Q: How does the starting antibody Fv sit on its target, bacterial ribosome-binding factor A?

Target: MSKNLPYSRGDRIADEIYMMINESLVMRIADPRLVNVRITRVRMTKDLRIAYVYFHMYDTNDELKLSAASGLESAKGFLKREIGSALALKFVPDLKFFFDESIELCEKIDALSGGR

Starting design: VH: QVQLQQSDAELVKPGASVKISCKASGYTFTKGYMHWAKQKPEQGLEWIGYIYPGSGNTKYNEKFKGKATLTADKSSSTAYMQLNSLTSEDSAVYFCKRVPKDHWGQGTTLTVSS VL: DIQMTQSPASLSVSVGETVTITCRASENIYSLLAWYQQKQGKSPQLLVYAADKLEDGVPSRFSGSGSGTQYSLKINSLQSEDFGSYYCQHELVYPPTFGGGTRLEIK

A: Every structure and outcome here is computed rather than measured, so real binding may differ. Numbering is sequential along each chain, and binder residues are marked VH or VL.

In CDR-L3, VL Glu91, Leu92 and Tyr94 form backbone-to-backbone hydrogen bonds with target Asp31, Ala30 and Arg28, respectively. CDR-L1 rests on the target helix carrying Ser74 and Phe78, while CDR-H3 covers target loop residues Pro32 and Val35.

Q: The first trial makes VH P100R, VL L32I and VL Y49R. The proline touches target Pro32 and Val35, the leucine Ser74 and Ala75, and the tyrosine Arg33. Should I expect binding to stay intact, or change?

A: Expect a large change for the better, making this the reference. VH Arg100 hydrogen-bonds to the backbone of target Pro32, VL Ile32 adds target Asp31 to the helix contacts, and VL Arg49 meets target Pro32. VH Lys101 loses its salt bridge to target Glu63, but VL Glu91 no longer crowds the like-charged target Asp31. Better packing and less repulsion may contribute, though no single mutation can be credited.

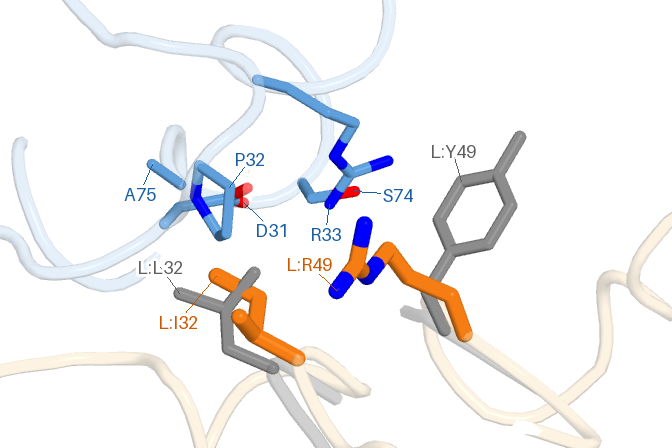
VL L32I and Y49R near target Asp31, Pro32, Arg33, Ser74 and Ala75, with old side chains gray, new ones orange and target residues blue. These views use one predicted model apiece and draw its polar contacts as dashes; the text counts only contacts that most of the models share.

Q: Determine whether binding rises after VH R100D and VL Y30Q. The arginine bonds to target Pro32, and the tyrosine lies against Gly77 and Phe78.

A: No, it is predicted to fall sharply. VH Asp100 makes no lasting contact, and VL Gln30 keeps only target Gly77. Losing both a hydrogen bond and aromatic packing is the likely cost.

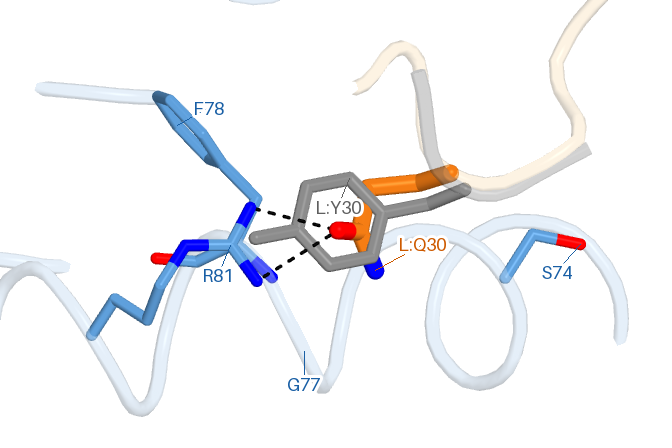
VL Y30Q beside target Ser74, Gly77, Phe78 and Arg81.

Q: VH Y33G removes a ring from target Val35, and VL Y30H changes the one on target Gly77 and Phe78. Is the effect on affinity positive, negative, or null?

A: Strongly negative, in the prediction. The antibody cannot be placed reliably, so its contacts are unknown. Glycine and histidine plausibly offer too little packing surface.

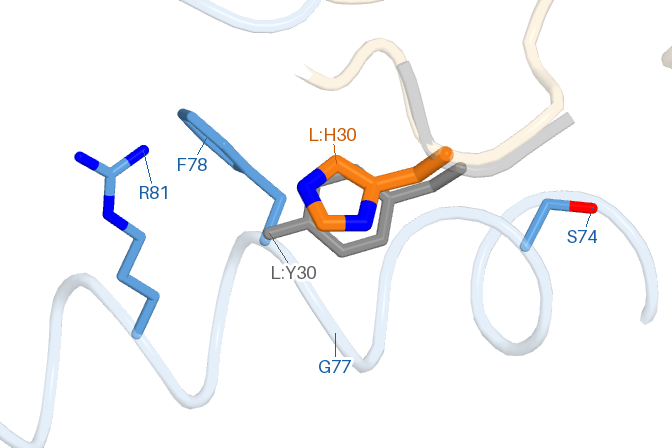
VL Y30H with target Gly77 and Phe78.

Q: VL Arg49 touches target Pro32, while VL Leu92 bonds to target Ala30 and leans on Phe78. Would VL R49I with L92R tighten or loosen the grip?

A: Loosen it considerably, as modelled, with no dependable binding arrangement. A charged side chain may be a poor partner for target Phe78, but the two effects cannot be separated.

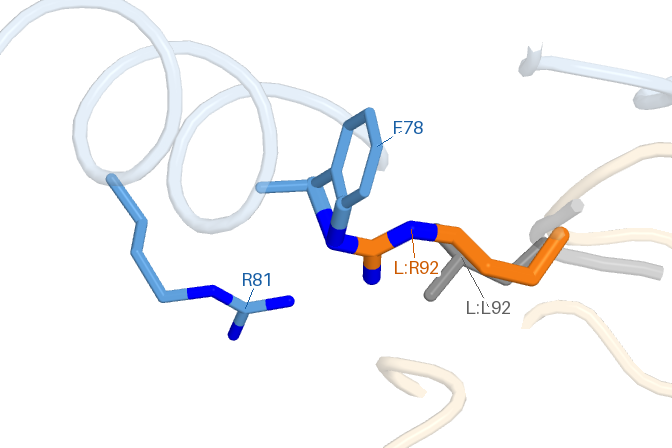
VL L92R near target Phe78 and Arg81.

Q: Take VH Y33T with VL L92N and Y94L. The old side chains cover target Val35, Phe78 and Arg28 through Ala30, respectively. Should I expect these to leave binding intact, or change it?

A: Expect it to change, much for the worse. The complex is too uncertain to read contacts from. Shrinking two rings and making a leucine polar probably strips away useful hydrophobic surface.

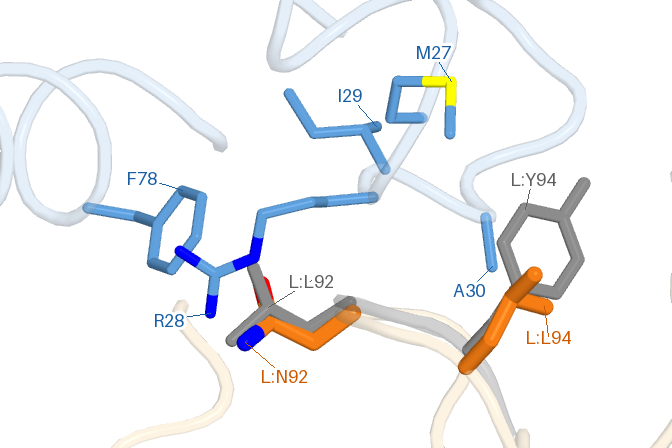
VL L92N and Y94L, overlaid on the reference pose, with target Met27 through Ala30 and Phe78.

Q: Does binding rise after VL Y30I, E91M and V93S? The tyrosine meets target Gly77 and Phe78, the glutamate Asp31 and Pro32, and the valine Arg28 and Phe78.

A: No, predicted binding falls steeply, and no trustworthy placement emerges. Two neighbors of target Phe78 get smaller at once, which may leave it poorly covered.

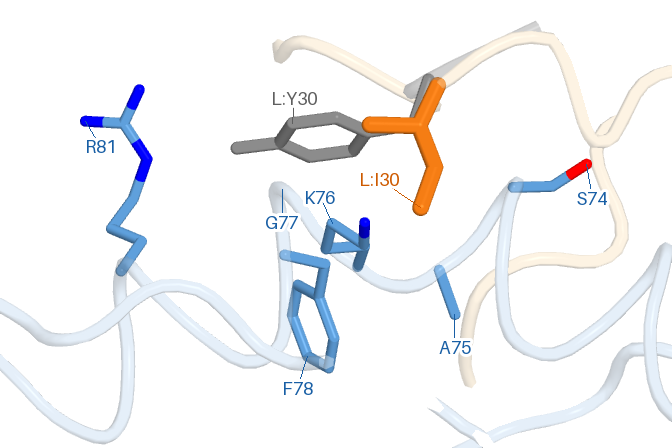
VL Y30I, overlaid on the reference pose, beside target Ser74 through Phe78 and Arg81.

Q: VH Y33E and VL Y30T replace the rings on target Val35 and on Gly77 and Phe78. Is their effect on affinity positive, negative, or null?

A: Negative, by a wide computed margin. VH Glu33 still touches target Val35, VL Thr30 trades its old packing for a hydrogen bond to the backbone of target Ser74, and VH Arg100 gains packing against target Pro32. These apparently cannot replace two aromatic rings.

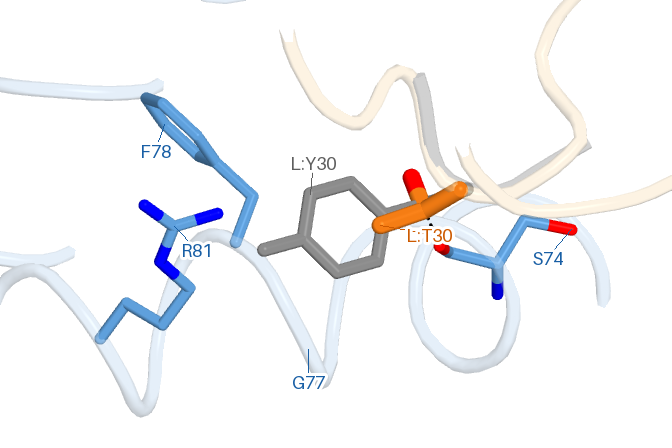
VL Y30T with target Ser74, Gly77 and Phe78.

Q: VH R100P and VL R49Y revert both arginines at target Pro32, while VL I32F alters the contact with target Asp31, Ser74 and Ala75. Would they tighten or loosen the grip?

A: Loosen it greatly, the prediction says. VH Pro100 touches target Pro32 without the hydrogen bond, VL Tyr49 grazes target Arg33, and VL Phe32 keeps the same partners. The lost bond or the bulkier phenylalanine could be responsible.

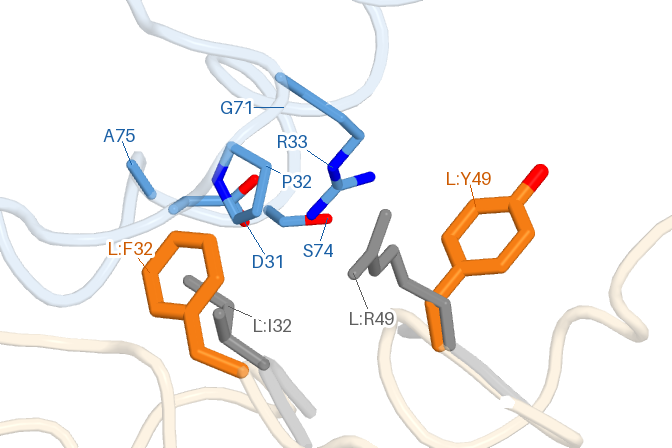
VL I32F and R49Y near target Asp31, Pro32, Arg33, Ser74 and Ala75.

Q: VH Val99 and VL Arg49 both rest against target Pro32. Should I expect VH V99I with VL R49Y to leave binding intact, or change it?

A: Expect a change for the better, and this becomes the reference. VH Ile99 spans target Pro32 and Val35, and VH Arg100 now lies against target Val35 and Leu64. VL Tyr49 only brushes target Arg33, so the isoleucine's extra carbon is a plausible, though unisolated, source of the gain. VL Arg49 appears dispensable.

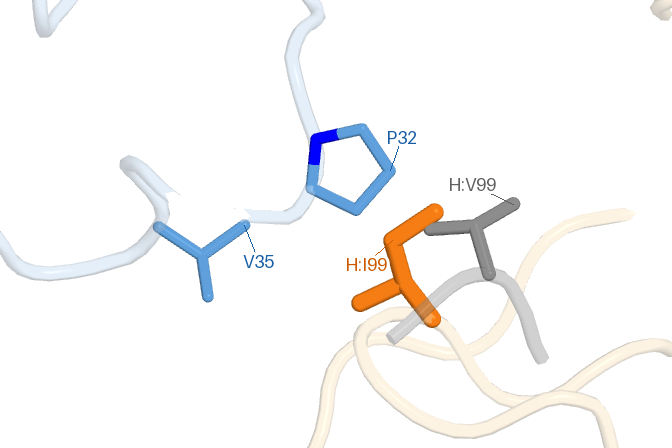
VH V99I beside target Pro32 and Val35.

Q: Determine whether binding rises after VL E91F and V93D. The glutamate contacts target Asp31 and Pro32, the valine Arg28 and Phe78.

A: No, it is expected to drop a long way. The antibody's position is unresolved. A bulky ring and a charge beside target Phe78 might disturb the backbone pairing of CDR-L3.

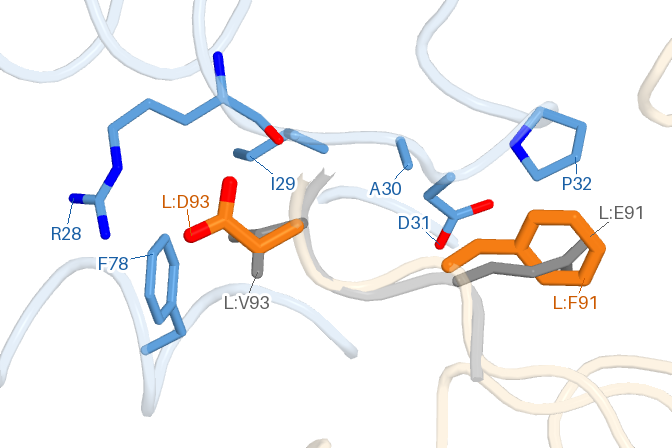
VL E91F and V93D, overlaid on the reference pose, with target Arg28 through Pro32 and Phe78.

Q: VH R100K changes the residue on target Val35 and Leu64, and VL I32F the one on target Asp31, Ser74 and Ala75. Positive, negative, or null for affinity?

A: Predicted to be very negative. VH Lys100 merely skims the target. VL Phe32 keeps its partners, but VL Glu91 again sits near the like-charged target Asp31. Positive charge alone may not substitute for arginine, although VL I32F features in two losing trials and could itself be the problem.

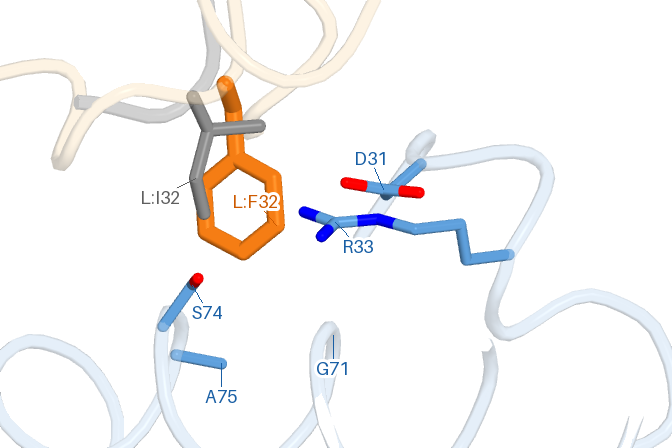
VL I32F among target Asp31, Arg33, Gly71, Ser74 and Ala75.

Q: Would VH Y33F and VL L92F tighten or loosen the grip? The tyrosine sits on target Val35, and the leucine contacts Ala30 and Phe78.

A: Loosen it markedly, as computed. Both positions keep those contacts, and VL Tyr30 gains a hydrogen bond to target Arg81. However, VL Ile32 loses target Ala75 and VL Val93 loses target Phe78. The larger VL Phe92 may displace its neighbors, or the missing VH hydroxyl may matter.

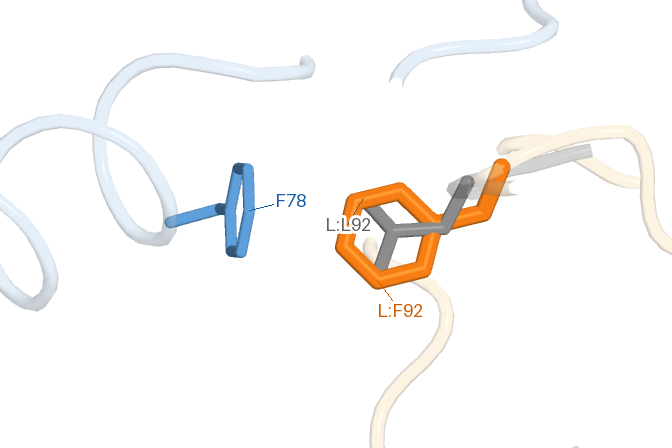
VL L92F next to target Phe78.

Q: VH Asp102 has no stable target contact, while VL Glu91 bonds to target Asp31 and touches Pro32. Should I expect VH D102G with VL E91A to leave binding intact?

A: Expect a change for the worse, though a less severe one. VL Ala91 keeps the backbone bond but loses target Pro32, and VH Ile99 loses target Val35. VH Lys101 regains its salt bridge to target Glu63, seemingly without offsetting the lost packing. Glycine may also make CDR-H3 floppier.

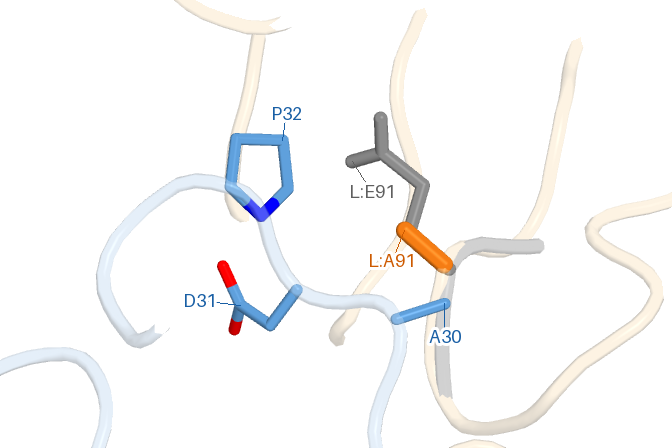
VL E91A with target Ala30, Asp31 and Pro32.

Q: Does binding rise after VL Y30L, Y49D and E91Y? The first residue covers target Gly77 and Phe78, the second hardly reaches Arg33, and the third meets Asp31 and Pro32.

A: No, modelled binding falls heavily, leaving no credible arrangement to inspect. Lost aromatic packing on the helix or crowding at the loop could explain it.

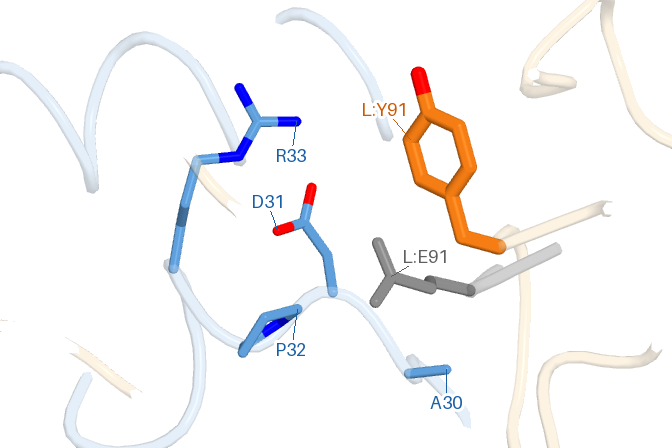
VL E91Y beside target Ala30 through Arg33.

Q: Consider VH Y52T with VL E27D and Y94S. The first two residues lightly touch target Asn36 and Arg81, respectively, and the third lies along Arg28 through Ala30. Is the effect on affinity positive, negative, or null?

A: Negative, with a large predicted loss. VH Thr52 is out of steady contact, and VL Ser94 retains only its backbone bond to target Arg28. Several contacts appear, including a salt bridge from VL Asp27 and a hydrogen bond from VL Tyr30, both to target Arg81. The missing VL Tyr94 ring may outweigh them.

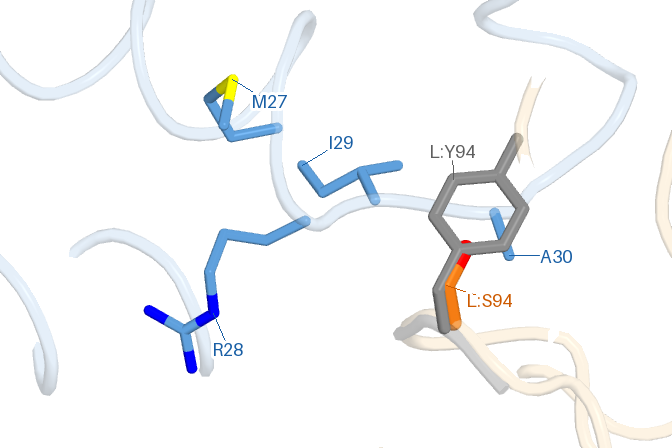
VL Y94S with target Met27 through Ala30.

Q: Which design comes out best overall?

A: The one carrying VH V99I, VH P100R and VL L32I, with VL Tyr49 restored. It is predicted to bind far better than the start, and its interface is modelled with confidence.

Final design: VH: QVQLQQSDAELVKPGASVKISCKASGYTFTKGYMHWAKQKPEQGLEWIGYIYPGSGNTKYNEKFKGKATLTADKSSSTAYMQLNSLTSEDSAVYFCKRIRKDHWGQGTTLTVSS VL: DIQMTQSPASLSVSVGETVTITCRASENIYSILAWYQQKQGKSPQLLVYAADKLEDGVPSRFSGSGSGTQYSLKINSLQSEDFGSYYCQHELVYPPTFGGGTRLEIK

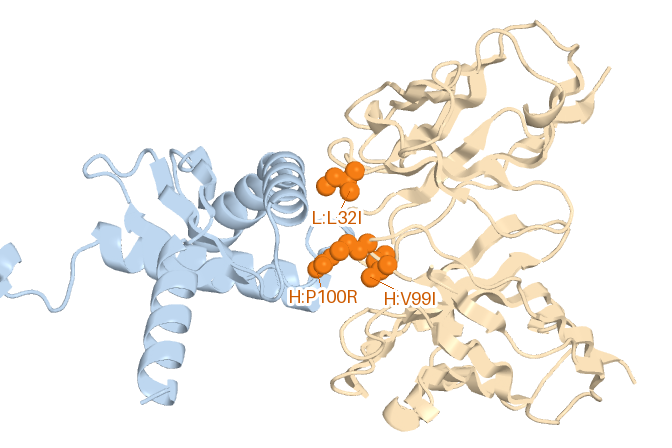
The final complex, with the target pale blue, the binder pale orange and side chains that differ from the start as orange spheres.

Q: What does this target want from a binder?

A: The predictions favor a CDR-L3 backbone paired with target Arg28, Ala30 and Asp31, supported by the side chains of VL Glu91, Leu92, Val93 and Tyr94. On the target helix, they favor aromatic VL Tyr30 against Gly77 and Phe78, and aliphatic VL Ile32 against Ser74 and Ala75. Around target Pro32, Val35 and Leu64, they favor hydrophobic VH Ile99, long VH Arg100 and aromatic VH Tyr33.

Because the mutations come in groups, each preference is an inference. The predictions argue against shrinking the well-packed tyrosines, putting polar side chains against target Phe78, and adding rings at VL positions 32, 91 or 92. New polar contacts at the rim do not appear to repay lost packing at the center.